Mutating a minibinder against a cupin type-2 domain-containing protein

Our target is a cupin type-2 domain-containing protein, or possibly one domain of it: MLSKEKKSKKGHVVNIEKATIENNYFRKVLYTAENIQLVLMSLKPGEDIGEEIHQLDQFFRIESGEGKAILNGTSHKIGDGFSIIVPAGTRHNLINTSSHEPLKIYTLYAPPNHLDGTIHKTKAEAEKDEEHFDGETTE

We start from this minibinder: SPDLTRAQVESLMRRAANMPAGEARKVLAGLSNYDLVRVNKAAKRALQAVEDQGGADPERERKLENLLDLIHEQIARAYEAFERNDQ

In silico complex, binder last:
Amino acid sequence: MLSKEKKSKKGHVVNIEKATIENNYFRKVLYTAENIQLVLMSLKPGEDIGEEIHQLDQFFRIESGEGKAILNGTSHKIGDGFSIIVPAGTRHNLINTSSHEPLKIYTLYAPPNHLDGTIHKTKAEAEKDEEHFDGETTE
Amino acid sequence: SPDLTRAQVESLMRRAANMPAGEARKVLAGLSNYDLVRVNKAAKRALQAVEDQGGADPERERKLENLLDLIHEQIARAYEAFERNDQ
């Protein structure tokens, strides 16, 4: 019988500050593992992600910009260097309150929420796309 | 071209704040989006530090505010270019 050697996973190592700041897509999935998914987001001045409730935990990091996070109706001012933890079942939204610059965000879904490799150039594209994580990981 | 070091970002921010606007625009326009945002962050931190001094250095405050206006102008141009392109 032929033995098969399982290929080891490479993982994902990136300068996340640079990747986040350089990203102009509304949403871009960078890496999808079994239990965590790394996604970049960029919000235009005045734009929001949209109010959501997930049955997963979500982490956000703000690399550049200013805005607010609304968690179960409570507003929190956010800006460069802030993190936000949104526990499962929490109604939330993130809003770019700047009139001058984009809000540059990376986020981790635990477990994954989007199809691996998803890119949405605009919020309108994201709202039209009915994609959901299907269990397919990056590697 | 390689990314600026942290020291180079700080030095560039300080020099740009003391340039005439036309020269500052040329310097800012030559930066990558990454370095431009890093200069923006440095300028915002410097302005906050001056504001925390309660108006003790109004000339420096004005120069930093003017620099931030120029940086935001350049950020907007870069974003508009992205929106026009398919890339």

Every structure and every verdict on binding here comes from computation rather than experiment.

We begin with Y34T and K44L, both in the binder's third helix. The predicted interface score is worse than that of the starting design, our reference. Tyr34 lies against the target's Glu17, Lys18, Ile21 and Glu22 and hydrogen-bonds to Glu17, while the smaller threonine reaches only Lys18 and Glu22. Leucine cannot replace the salt bridges from the binder's Lys44 to the target's Asp80 and Glu101, and the binder shifts position. Either loss could matter, and we keep neither mutation.

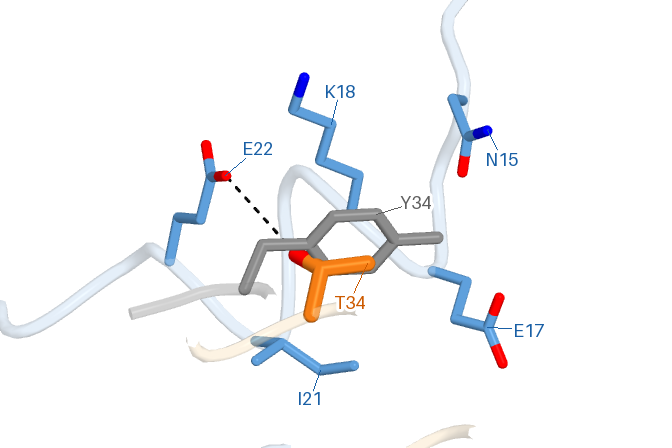
Y34T, with the old side chain in gray, the new one in orange, and the target's Asn15, Glu17, Lys18, Ile21 and Glu22 in blue. In every panel, a dashed line is a polar contact in that particular model; the discussion ignores those that don't recur across predictions.

Next come I75H and F82Y, in the fourth helix. Against the reference, this variant is predicted to lose on binding. Ile75 rests on the target's Pro102, whereas histidine only grazes His100 and Glu101. Phe82 meets the target's Asn24, Tyr25 and Lys121, and tyrosine keeps just Asn24. Both substitutions add polarity and give up packing, which may explain the result.

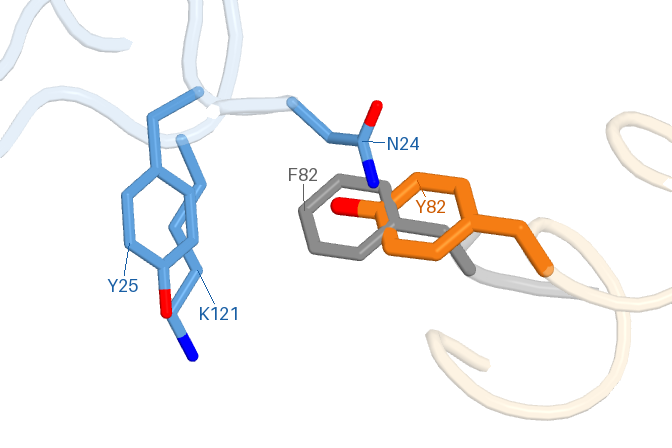
F82Y beside the target's Asn24, Tyr25 and Lys121.

Now we set D3W and V37S against the reference, and the computed binding is inferior. In the loop at the binder's N terminus, tryptophan touches the target's Lys18 but gives up the salt bridge that Asp3 makes with it. In the third helix, Ser37 stays against the target's Ile21 and adds a hydrogen bond to Ser64. The lost charge pair is the more obvious suspect, though we cannot separate the two mutations.

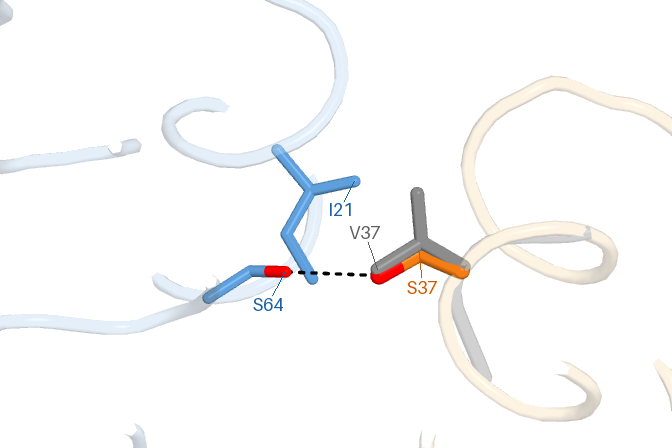
V37S with the target's Ile21 and Ser64.

For V37F with Y79R, the predicted interface score is about equal to the reference's. The large Phe37 extends beyond the target's Ile21 to Ser64, Pro102 and Lys104. In the fourth helix, Arg79 exchanges the tyrosine's contacts with the target's Asn24, Lys44 and Pro102 for contact with Pro45. Gains and losses may cancel, or both mutations may matter little. The reference stays.

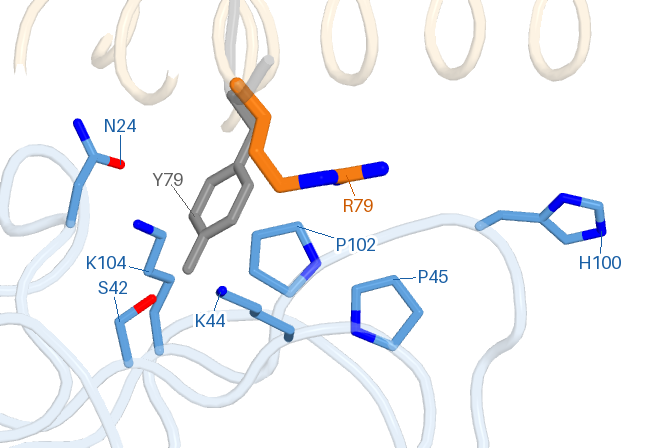
Y79R among target residues including Asn24, Lys44, Pro45 and Pro102.

Take I75E together with F82L. Against the reference, this variant is expected to lose heavily on binding. Glu75 abandons the packing on the target's Pro102 and brings a negative charge near Glu101, where we would expect repulsion. Leu82 only brushes the target's Asn24, leaving most of the phenylalanine's patch uncovered. The binder's Lys44 also loses its salt bridge to Glu101.

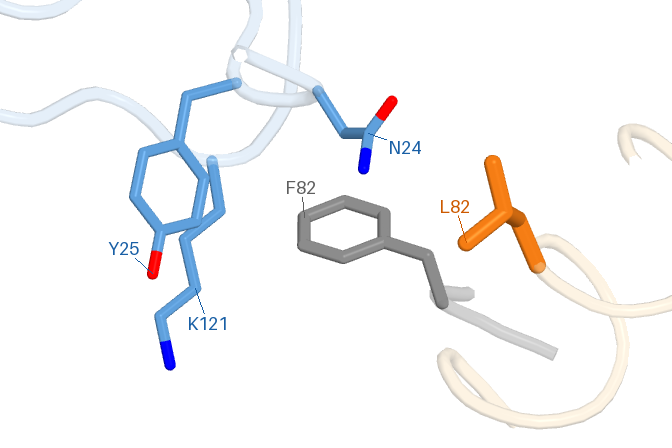
F82L near the target's Asn24, Tyr25 and Lys121.

When we compare the K44V and E83Q variant with the reference, its modelled binding is weaker. Notice that each chain has a Lys44. The binder's pairs with the target's Asp80 and Glu101, and valine in its place finds no lasting contact. The target's pairs with Glu83 in the binder's fourth helix, and neutral glutamine hardly reaches it. New contacts elsewhere apparently do not make up for these charge pairs.

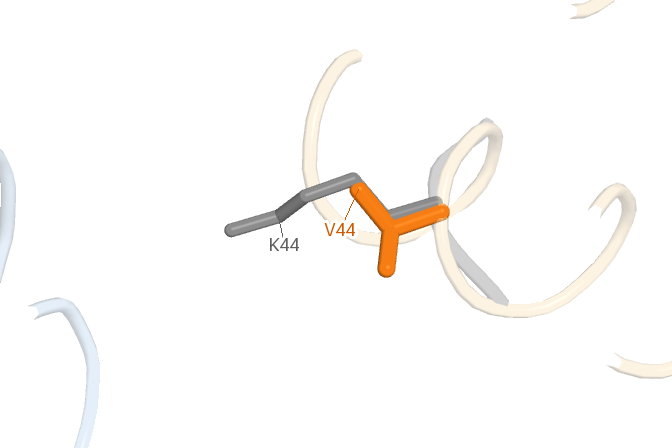
K44V, with the old binder laid onto the new pose and no target residue near enough to draw.

Now consider V37D and I75M. The predicted interface score is better than the reference's. Asp37 keeps the contact with the target's Ile21 and hydrogen-bonds to Ser64, which valine's side chain cannot do. Position 75 moves from the target's Pro102 to Glu101, where flexible methionine can pack without bringing a charge. The binder's Ser32 and Asn33 also gain hydrogen bonds to the target's Glu22. The credit belongs to the pair, and we carry both forward in a new reference.

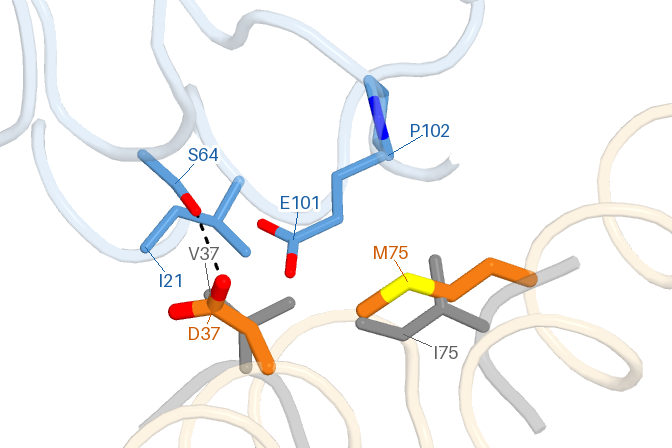
V37D and I75M with the target's Ile21, Ser64, Glu101 and Pro102.

On that background we try N33F and K41G, both in the third helix. The variant is predicted to lose on binding by a wide margin. Asn33 hydrogen-bonds to the target's Glu22 backbone and Asn24, while phenylalanine lies against Ile21, Pro102 and Lys104 instead. Lys41 bonds to the target's Glu63 backbone and pairs with Asp80, and glycine holds on to nothing. The new packing seems a poor exchange for these polar links.

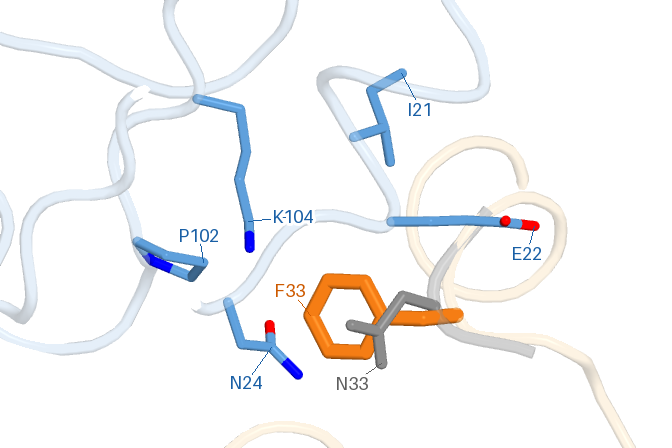
N33F among the target's Ile21, Glu22, Asn24, Pro102 and Lys104.

We set M75I with Y79T against the reference, and the computed binding is far inferior. Isoleucine returns to the target's Pro102. Tyr79 spans the target's Asn24, Lys44 and Pro102 and hydrogen-bonds to Ser42, but short threonine scarcely meets Asn24. Hydrogen bonds from the binder's Ser32 and Asn33 disappear too, so the cost may extend beyond the mutated helix.

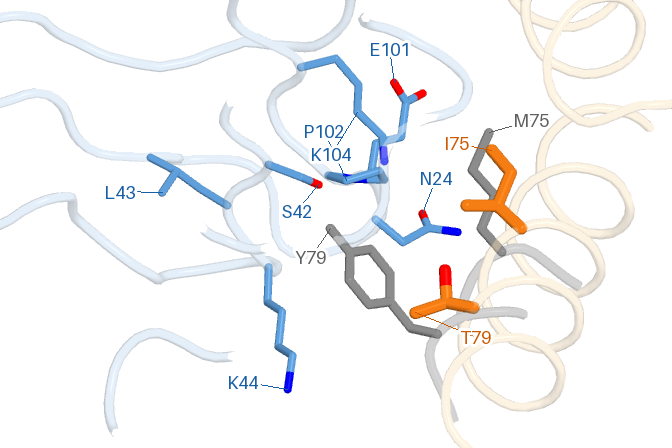
Y79T and M75I with target residues including Asn24, Ser42, Lys44, Glu101 and Pro102.

For N33Q with Y79R, the predicted interface score improves on the reference's. Glutamine preserves the amide group and its hydrogen bonds to the target's Glu22 backbone and Asn24. Arg79 lies along the target's Lys44 and Pro45. The binder's Tyr34 regains its bond to Glu17, although other links to the target's Glu22 and Asp80 go. The contacts do not clearly explain the gain, and Y79R also appears in our earlier tie, so we cannot credit it alone. Both mutations join the reference.

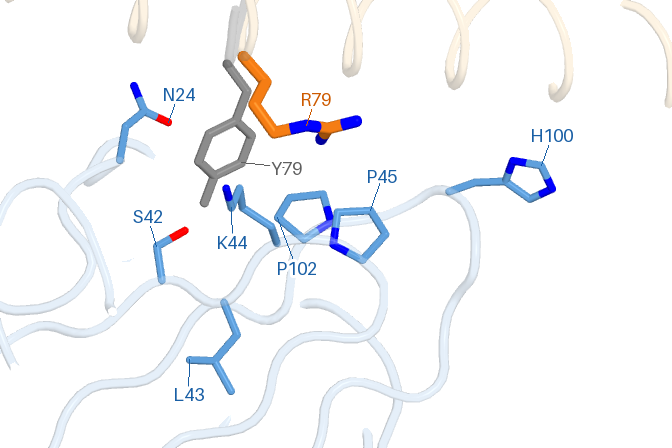
Y79R with target residues including Asn24, Ser42, Lys44 and Pro45.

Next are Y34F and K44L. Against the updated reference, this variant is expected to lose badly on binding. It removes the hydroxyl with which Tyr34 can bond to the target's Glu17, and the charge that pairs the binder's Lys44 with the target's Glu101. The variant cannot be placed reliably on the target, so we have no new contacts to interpret.

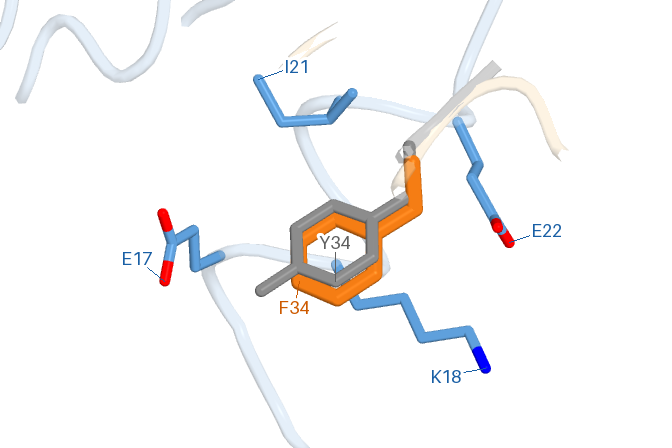
Y34F and the target's Glu17, Lys18, Ile21 and Glu22.

D3Y and Q87D alter the loops at the binder's two ends. Beside the reference, their modelled binding is inferior. Tyr3 touches the target's Lys18 without a salt bridge, much as tryptophan does. Position 87 merely trades a glancing contact with the target's Lys121 for one with Tyr25, and the binder's Gln33 loses its bond to Asn24. Again we have a hint that the charge at position 3 is useful.

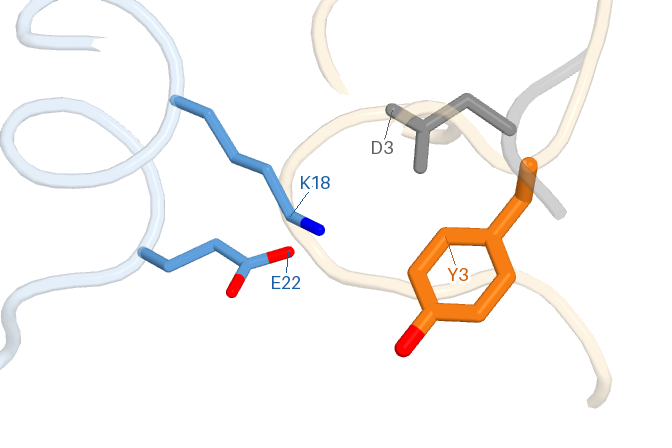
D3Y next to the target's Lys18 and Glu22.

With N40Q and K41L, neighbours in the third helix, the predicted interface score is far worse than the reference's. Asn40 hydrogen-bonds to the target's Glu101, while Lys41 bonds to the Glu63 backbone and leans on Ser64. No trustworthy arrangement emerges for this variant. Leucine's side chain cannot donate a hydrogen bond and glutamine may overshoot, but that is only inference from chemistry.

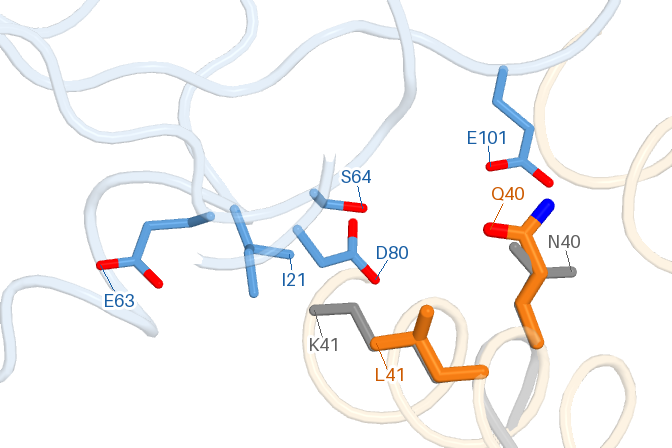
K41L and N40Q laid onto the earlier design's pose, with the target's Ile21, Glu63, Ser64, Asp80 and Glu101.

Then we have K41R and M75E. Against the reference, the pair is predicted to lose a great deal on binding. Arginine keeps the positive charge but leaves the target's Glu63 and Ser64 for a salt bridge with Glu17. Glu75 again puts an acid beside the target's Glu101, and the binder's His72 loses its hold on that residue. Both variants containing Glu75 fare very poorly, which fits charge repulsion.

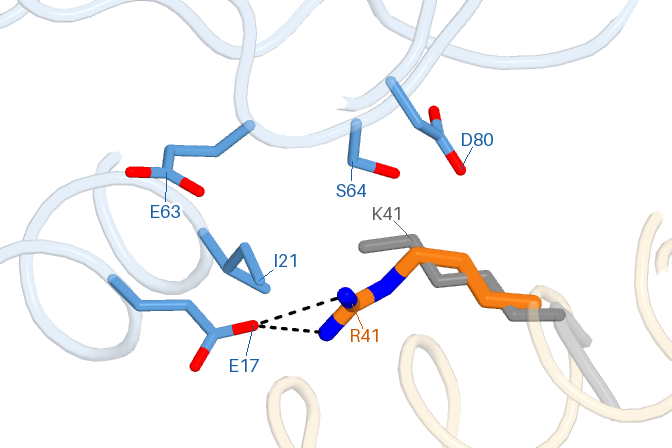
K41R among the target's Glu17, Ile21, Glu63, Ser64 and Asp80.

We compare Y34F plus F82V with the reference, and the computed binding is much weaker. Phe34 retains the tyrosine's packing but lacks its hydrogen bond to the target's Glu17. Val82 still meets the target's Asn24 and Tyr25, yet loses both the packing and the backbone hydrogen bond with Lys121. The binder's Met75 also comes away from Glu101. The missing hydroxyl and the smaller side chain could each contribute.

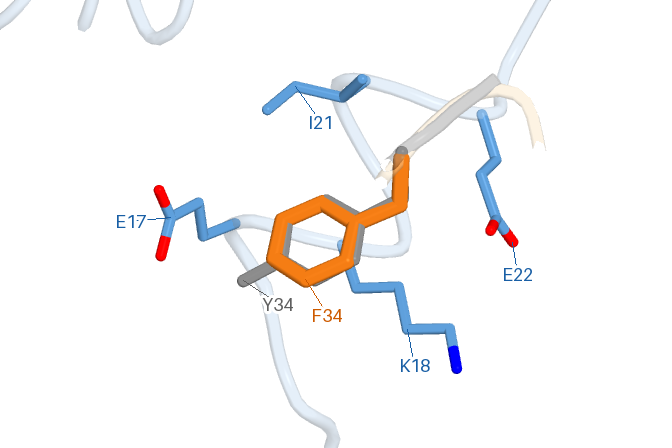
Y34F alongside the target's Glu17, Lys18, Ile21 and Glu22.

For K41Q with Q87N, the predicted interface score is worse than the reference's. Although polar, Gln41 does not reproduce the lysine's bond to the target's Glu63 backbone, and only skims that region. Asn87 loses an already faint contact with the target's Lys121, and the binder's Gln33 lets go of the Glu22 backbone. Position 41 looks the likelier cause, since it has more to lose.

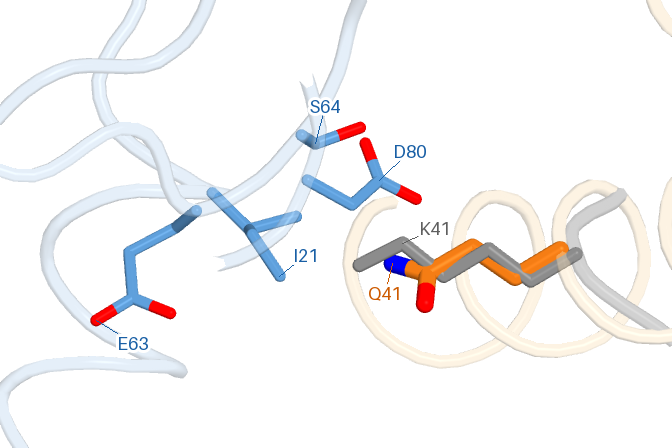
K41Q with the target's Ile21, Glu63, Ser64 and Asp80.

Now take D37E and Q87I. Against the reference, this variant is expected roughly to tie on binding. Glu37 rests on the target's Ile21 and Ser64, but loses the hydrogen bond and approaches the negative Asp80 and Glu101. A salt bridge from the binder's Lys41 to Asp80 may compensate. Ile87 makes only slight contact with the target's Asn24. We leave the reference unchanged.

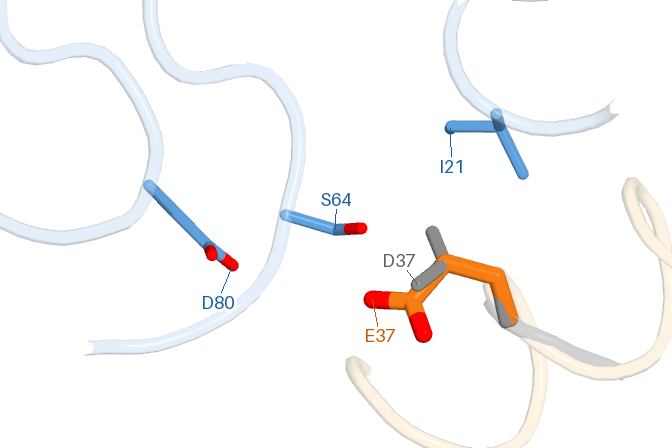
D37E near the target's Ile21, Ser64 and Asp80.

Our best design therefore carries N33Q, V37D, I75M and Y79R. Its interface is modelled with confidence, and it is predicted to bind far better than the starting design. Here is its sequence: SPDLTRAQVESLMRRAANMPAGEARKVLAGLSQYDLDRVNKAAKRALQAVEDQGGADPERERKLENLLDLIHEQMARAREAFERNDQ

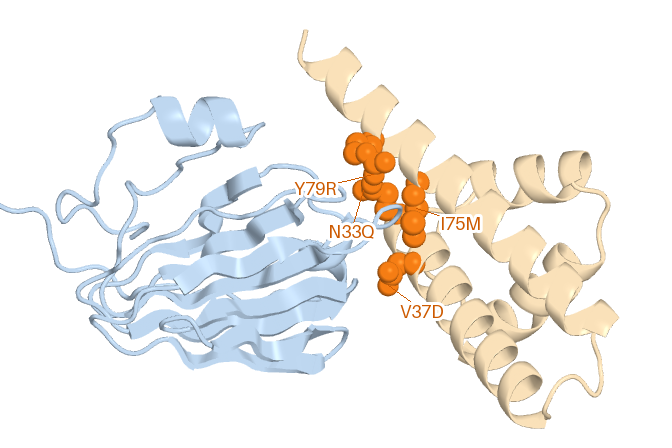
The whole final complex, with the target in pale blue, the binder in pale orange, and the side chains that differ from the start as orange spheres.

So what does this target want from a binder? Our mutations all come in pairs, so the preference at any one position is an inference. Along the third helix, the predictions favor side chains that both pack and hydrogen-bond: an amide at 33 for the target's Glu22 and Asn24, tyrosine at 34 for the stretch from Glu17 to Glu22, and aspartate at 37 for Ile21 and Ser64, though 37 tolerates other shapes. They also favor keeping the binder's Asn40, Lys41 and Lys44 facing the target's Glu63, Asp80 and Glu101.

Along the fourth helix, they favor His72 and an uncharged methionine at 75 against the target's Glu101, a long side chain such as arginine at 79 along its Lys44 and Pro45, and phenylalanine at 82 over its Asn24, Tyr25 and Lys121. The binder's Asp3, Glu83 and Asp86 supply acids for the target's Lys18, Lys44 and Lys121, while position 87 seems to contribute little. The predictions warn against putting an acid at 75, replacing the binder's lysines at 41 and 44, taking the ring or hydroxyl from Tyr34, shrinking 79 or 82, and trading a salt bridge for hydrophobic bulk.